# Shaping a nanobody against the HicA toxin

A methionine at the very start of the target chain marks one edge of this binding site. Beyond it runs a helix of leucines, an alanine and charged residues, with a lysine-bearing loop and another helix nearby. The target is HicA, the toxin of a toxin-antitoxin pair from Bacillota, and the binder is a nanobody.

Target sequence: MSGKEKLLAKLLAKPMPKDFTKQQLDSLMSKCGCIKMAGGRGSSIKYIYRINAHTTKKLIFDEPHPGNNLYSYQIEKVIEFLKSIGQLD

Starting nanobody: QVQLVESGGGLVQAGGSLRLSCAASGIDSEAAAMAWYRQDPGKQRALVARIYGDSYEKYDDSVKGRFTISRDNAKNTVHLQMNSLKPEDTAVYYCNAFDYTDNVEYWGQGTQVTVSS

Co-folded model of the target and the binder:
Amino acid sequence: MSGKEKLLAKLLAKPMPKDFTKQQLDSLMSKCGCIKMAGGRGSSIKYIYRINAHTTKKLIFDEPHPGNNLYSYQIEKVIEFLKSIGQLD
Amino acid sequence: QVQLVESGGGLVQAGGSLRLSCAASGIDSEAAAMAWYRQDPGKQRALVARIYGDSYEKYDDSVKGRFTISRDNAKNTVHLQMNSLKPEDTAVYYCNAFDYTDNVEYWGQGTQVTVSS
């Protein structure tokens, strides 16, 4: 299995993982063709995916605090985003 | 100890159907990414289908629309429904499980599928 496939296996696991890290998210999003944007205001996490010359999709949420692990709702937002860009069916 | 046991292989005419089953023990198949691979003589195993979590599925392009992977959590079993079979589908089919918690892939012993013209 590829590194992308291993990260998807974790992201999509049941029960939902409690230890999906920001570093794992960065790796997964890069492998899915997303670009990480410099954080806007505060501690935002932001990725973009270019659909075509005129259309981008964006994923934005606050960094989890304290620690490095994503909250359950953030994992759900990542899953929904990956569906919206065609990385999940 | 993790064990994956395939069943349901055999000889079938082109255009026919088979249902492969993979019984898992020592691992929770719902918590794992479960897959079917095929192997042709002298070649590396190739992904046929994978299921992640509840219902996220990936297929090799050659089987899309003909094969369906599914999970029966009550029986800790994964299935491959193989429809509209072709002679080129002839191979040994292996069940595969990936457990992200230990970063280990597990394999079954394989089941032969032979499609006659």

All structures and changes in binding here are computed, and none is measured. Numbering is sequential along each chain and follows no antibody scheme. Every substitution is made in the binder, and each trial is compared with its parent, the best design up to that point.

## Trial 1: Y56L and E105Y

Y56 in CDR2 lies against target L12, I79 and K83, hydrogen-bonding to K83. E105 in CDR3 rests on target M1 and hydrogen-bonds to its backbone. Is complex formation favoured or disfavoured by Y56L with E105Y?

Result: Strongly disfavoured, the prediction says. The variant cannot be placed reliably on the target. Lost ring contact or added bulk beside M1 could be responsible.

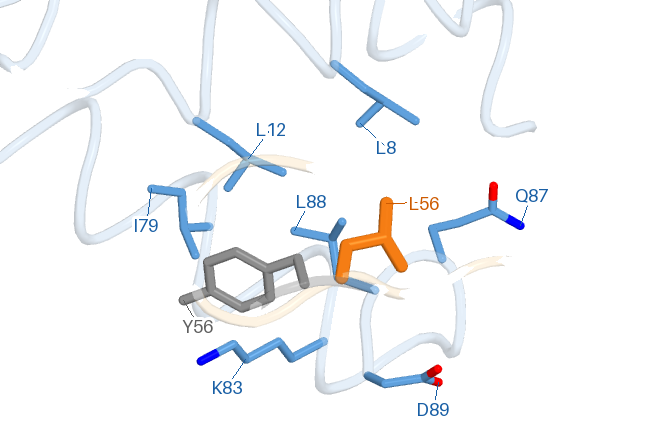
Y56L near target L12, I79 and K83, with the old side chain gray, the new one orange and target residues blue. Throughout, dashed lines are the polar contacts of just the one model drawn; a bond that most other predictions lack is treated as absent in the text.

## Trial 2: Y52D and Y100F

Y52 in CDR2 covers target L8, A9 and L12, while Y100 in CDR3 meets target K10 and A13. Is the variant with Y52D and Y100F at least as good as its parent?

Result: No, it is predicted to fall far short. Its position on the target is uncertain. A carboxylate facing leucines seems costlier than a missing hydroxyl, but the pair cannot be separated.

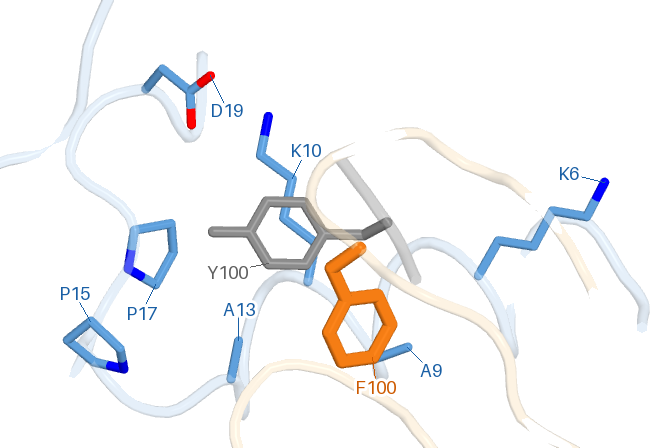
Y100F, overlaid on the parent's pose, near target K10 and A13.

## Trial 3: Y52W

Tryptophan puts a larger ring system where Y52 meets target L8, A9 and L12. Does Y52W strengthen, weaken or preserve binding?

Result: It weakens it greatly, by this estimate. No dependable binding geometry emerges. Aromatic character is apparently not enough, and the indole may fit poorly against the helix.

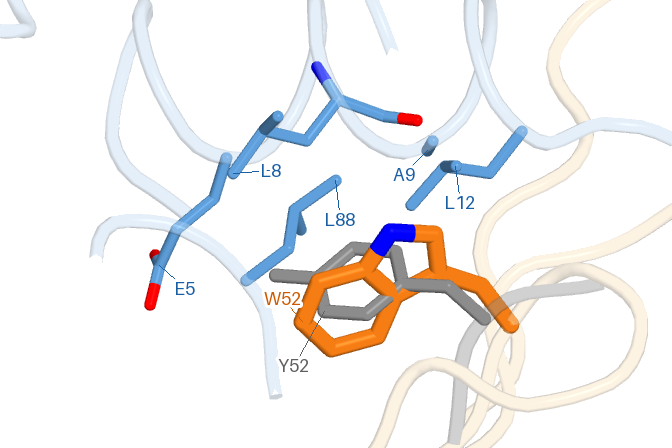
Y52W, overlaid on the parent's pose, beside target L8, A9 and L12.

## Trial 4: E57Q

E57 in CDR2 only grazes target D89. True or false: the E57Q variant binds less tightly than its parent.

Result: False; predicted binding is roughly equal, and the parent stays. Q57 grazes D89 too, so the charge here probably matters little.

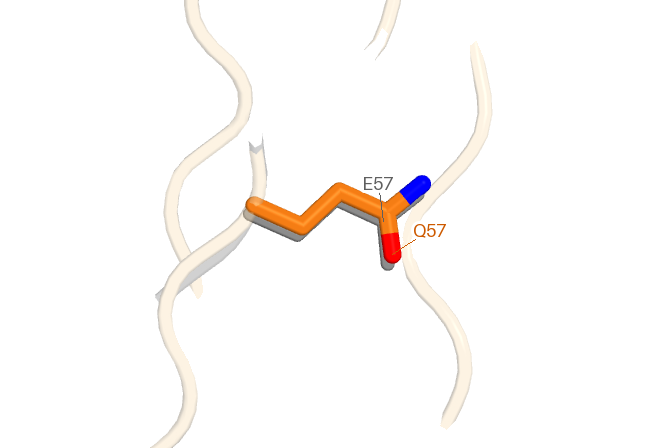
E57Q, with no target residue close enough to be drawn.

## Trial 5: Y52N

Asparagine offers a small, neutral amide in place of the ring on target L8, A9 and L12. Does Y52N reduce affinity?

Result: Yes, predicted affinity drops sharply. The model finds no convincing placement. With both larger and smaller replacements faring badly, this nonpolar patch seems to suit tyrosine's particular shape.

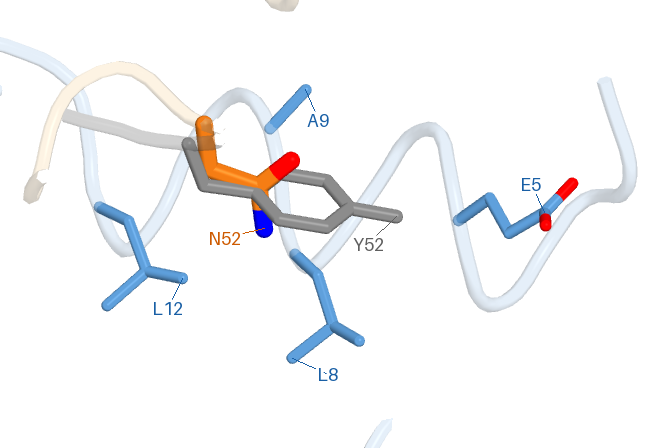
Y52N, overlaid on the parent's pose, beside target L8, A9 and L12.

## Trial 6: N103S

N103 in CDR3 brushes target K6. What would you expect N103S to do to binding?

Result: Weaken it, according to the model. S103 keeps no lasting contact with the target, perhaps because serine is too short to reach the lysine.

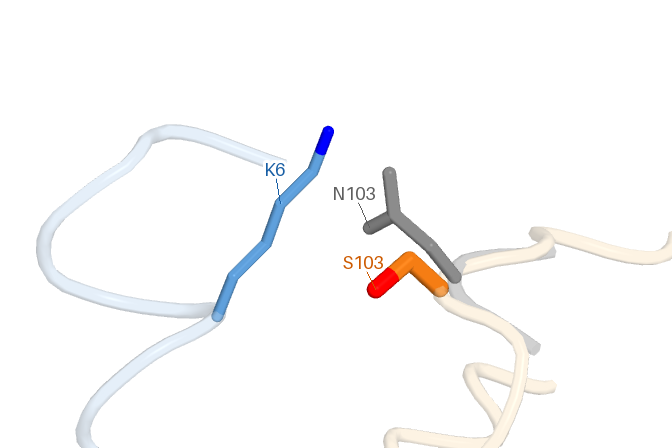
N103S near target K6.

## Trial 7: T101R

T101 in CDR3 has no consistent partner on the target. Is complex formation favoured or disfavoured by T101R?

Result: Favoured in the prediction, so T101R is carried forward. R101 has no consistent partner either, and the contacts leave the gain unexplained.

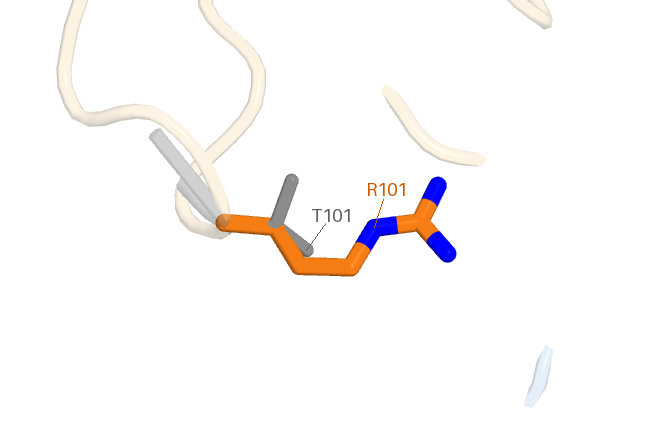
T101R, with no target residue near enough to appear.

## Trial 8: F98L and Y100L

F98 in CDR3 sits against target M1, K6 and A9, and Y100 against target K10 and A13. Does a variant with F98L and Y100L reach the parent's standard?

Result: No, its predicted binding is far poorer. The complex has no trustworthy arrangement. Leucine keeps the nonpolar character but lacks a flat ring, which may matter at either position.

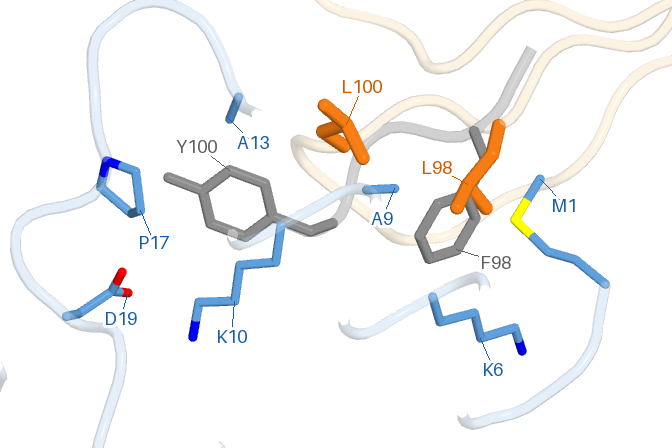
F98L and Y100L with target M1, K6, A9, K10 and A13.

## Trial 9: E30D and Y52R

E30 in CDR1 leans on target K14, and Y52 covers target L8, A9 and L12. Do E30D and Y52R together strengthen, weaken or preserve binding?

Result: They weaken it severely, by this estimate. How the variant would dock is unclear. Y52R is the likelier cause, since it brings charge to a nonpolar patch where other replacements also fare badly.

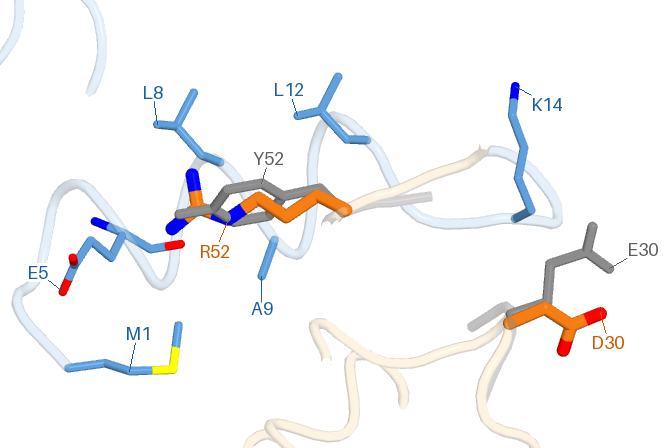
E30D and Y52R, overlaid on the parent's pose, with target L8, A9, L12 and K14.

## Trial 10: R50K

R50 in CDR2 lies against target M1, and in the starting design it also pairs with target E5. True or false: the R50K variant binds less tightly than its parent.

Result: True, it is predicted to bind much less tightly. K50 forms a salt bridge with E5 but loses the M1 contact. Charge alone seems insufficient; arginine's broad guanidinium group may be what fits the methionine.

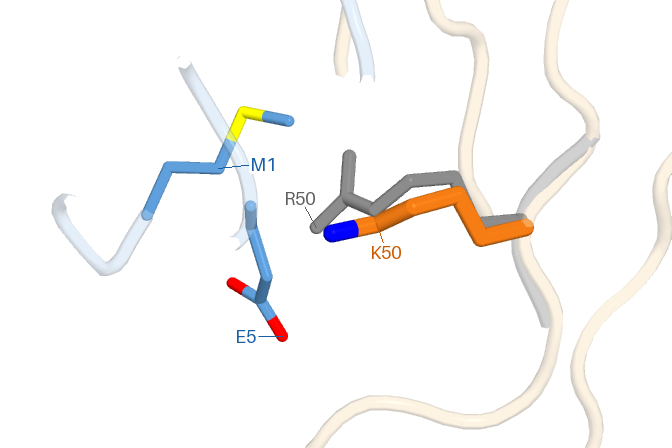
R50K with target M1 and E5.

## Trial 11: F98Y

Tyrosine adds a hydroxyl to the F98 ring, which touches target M1, K6 and A9. Does F98Y reduce affinity?

Result: No, predicted affinity rises, and F98Y joins T101R in the parent. Y98 touches the same residues. Keeping the ring presumably preserves the fit, but no new contact accounts for the gain.

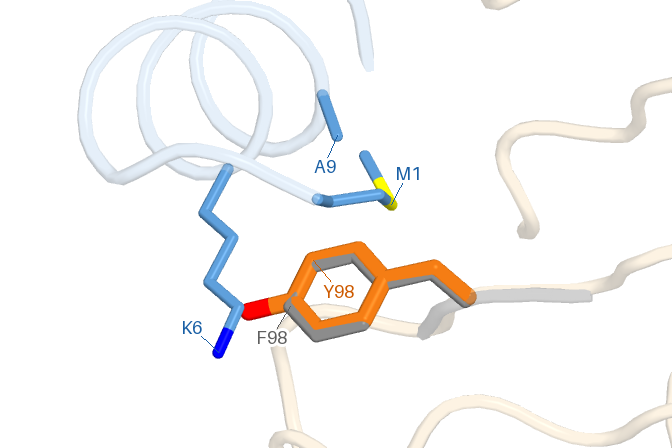
F98Y against target M1, K6 and A9.

## Trial 12: E30D

In this parent, E30 makes only glancing contact with target K14. What would you expect E30D alone to do to binding?

Result: Probably nothing, by the computation, and it is not kept. D30 meets K14 just as lightly. This tolerance points further toward Y52R as the trouble in trial 9.

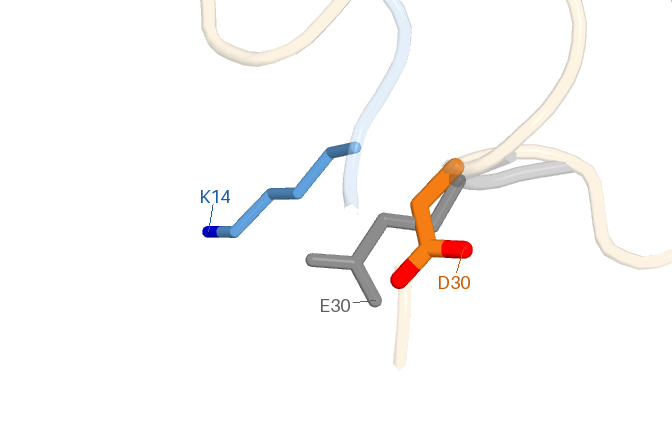
E30D near target K14.

## Trial 13: A31S and Y100L

A31 in CDR1 skims target A13 and K14, while Y100 rests on target K10 and A13. Is complex formation favoured or disfavoured by A31S with Y100L?

Result: Neither; predicted binding is about unchanged, so the parent stays. S31 makes no stable contact, and L100 settles on target A9 and A13. Elsewhere, binder Y52 reaches target L88, while binder E57 and K58 hydrogen-bond to the backbones of target D89 and G86, respectively.

These additions may offset a loss. Still, position 100 can apparently do without a ring, which casts suspicion on F98L in trial 8.

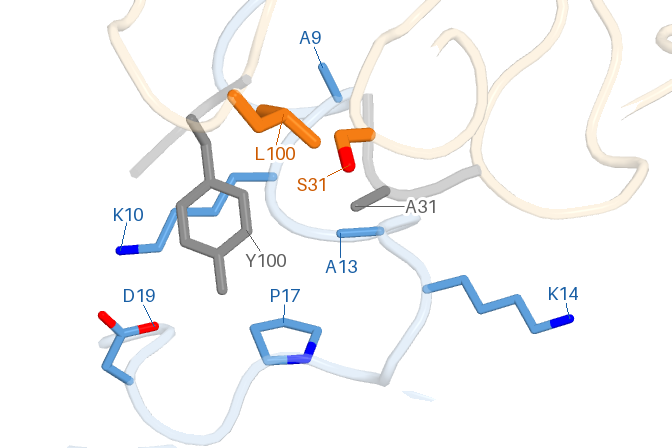
A31S and Y100L with target A9, K10, A13 and K14.

## Trial 14: N103R and E105K

N103 lightly touches target K6, and E105 holds target M1 by side-chain contact and a hydrogen bond to its backbone. Is the variant with N103R and E105K at least as good as its parent?

Result: No, it falls short in the prediction. R103 has no regular partner, and K105 retains only a faint touch on M1. Positive charge plausibly sits badly near K6 and the chain's amino terminus, though neither substitution is isolated.

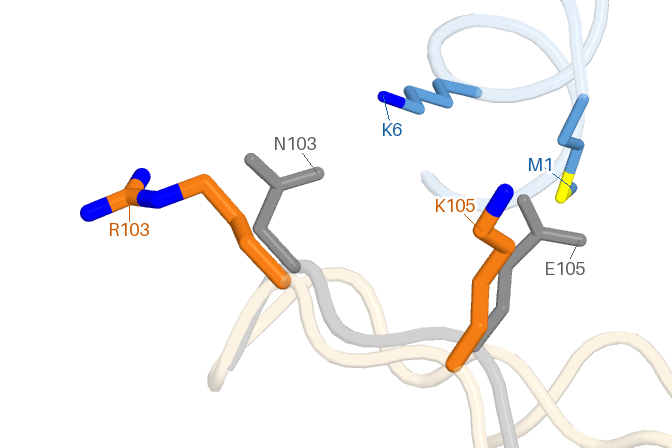
N103R and E105K near target K6 and M1.

## Trial 15: Y56I

In this parent, Y56 lies on target L12 and K83. Does Y56I strengthen, weaken or preserve binding?

Result: It weakens it, by this estimate. I56 makes a backbone-to-backbone hydrogen bond with target D89 but gives up the ring's contacts. A shorter aliphatic side chain probably cannot span the two helices, which would also fit Y56L in trial 1.

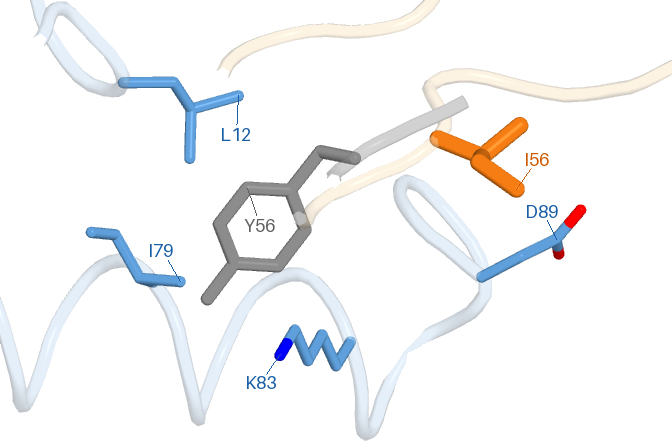
Y56I with target L12, I79, K83 and D89.

## Trial 16: E105Q

Glutamine keeps the shape but removes the charge of E105, which touches and hydrogen-bonds to target M1. True or false: the E105Q variant binds less tightly than its parent.

Result: False; modelled binding is about equal, and the parent is retained. Q105 stays against M1 without the hydrogen bond, while binder N103 gains one to target K6. Either the lost bond is minor or the new one compensates.

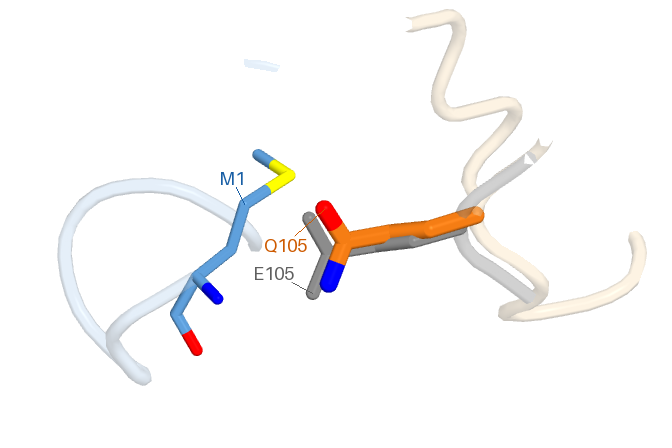
E105Q beside target M1.

## Trial 17: Y98I

Isoleucine puts a branched side chain where Y98 meets target M1, K6 and A9. Does Y98I reduce affinity?

Result: Yes, computed affinity falls steeply. The variant has no well-defined position on the target. Taken with F98L and F98Y, this suggests that the spot needs an aromatic ring.

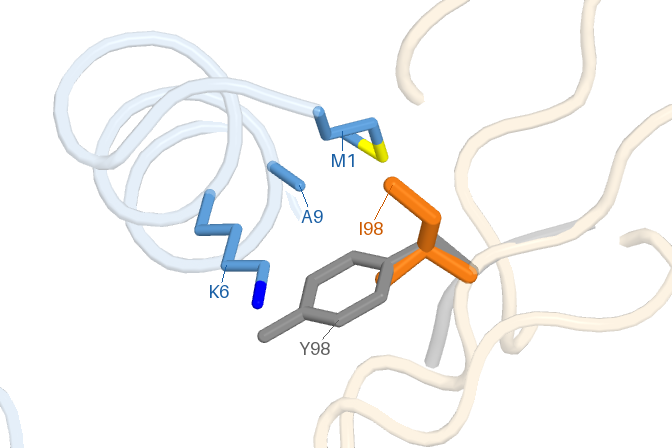
Y98I, overlaid on the parent's pose, with target M1, K6 and A9.

## Trial 18: D54R and N103D

D54 in CDR2 lies against target K14, and N103 just reaches target K6. What would you expect D54R with N103D to do to binding?

Result: Strengthen it, the model predicts, and both are kept. R54 lies along target L12 and I79, forms a salt bridge with target E76, and hydrogen-bonds backbone to backbone with L12. D103 forms a salt bridge with K6. Binder G53 also gains a backbone hydrogen bond to L12, and binder E30 a salt bridge with K14.

Both new side chains find opposite charges, and arginine's long stem adds nonpolar contact. That is a likely explanation, but the credit cannot be divided.

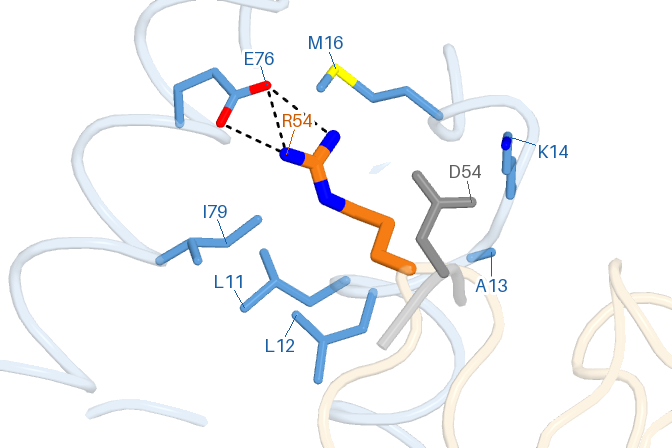
D54R among target L12, K14, E76 and I79.

## The final design

The best design overall carries D54R, F98Y, T101R and N103D. It is predicted to bind far better than the starting nanobody, and its interface is modelled with confidence.

Final nanobody: QVQLVESGGGLVQAGGSLRLSCAASGIDSEAAAMAWYRQDPGKQRALVARIYGRSYEKYDDSVKGRFTISRDNAKNTVHLQMNSLKPEDTAVYYCNAYDYRDDVEYWGQGTQVTVSS

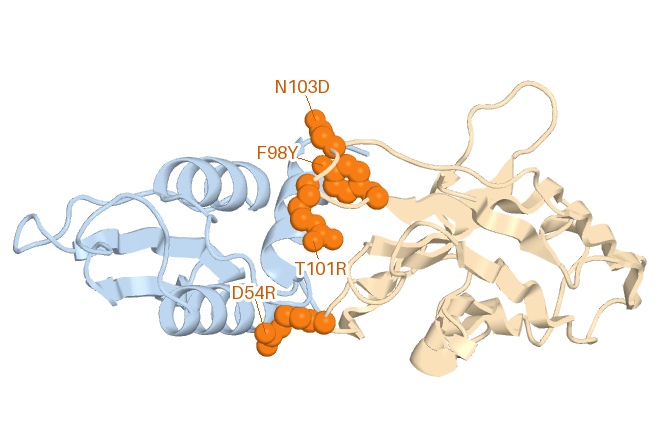
The whole final complex, with the target pale blue, the binder pale orange and the side chains that differ from the start as orange spheres.

## What this target wants from a binder

The predictions favour aromatic rings along the target's first helix: tyrosine at binder position 52 over L8, A9 and L12, and tyrosine, ahead of phenylalanine, at 98 against M1, K6 and A9. Another tyrosine at 56 reaches from target L12 to I79 and K83.

Around these rings, they favour arginine at binder position 50, beside target M1 and E5. Arginine at 54 and aspartate at 103, tested only together, complement target E76 and K6. Arginine at 101 is also preferred, for reasons the contacts do not reveal.

There is some latitude at the edges. Predicted binding holds with aspartate at binder position 30, glutamine at 57 or 105, or leucine at 100 alongside serine at 31.

The predictions argue against replacing Y52, putting aliphatic side chains at 56 or 98, exchanging R50 for lysine, shortening 103 to serine, or placing positive charges at 103 and 105 together.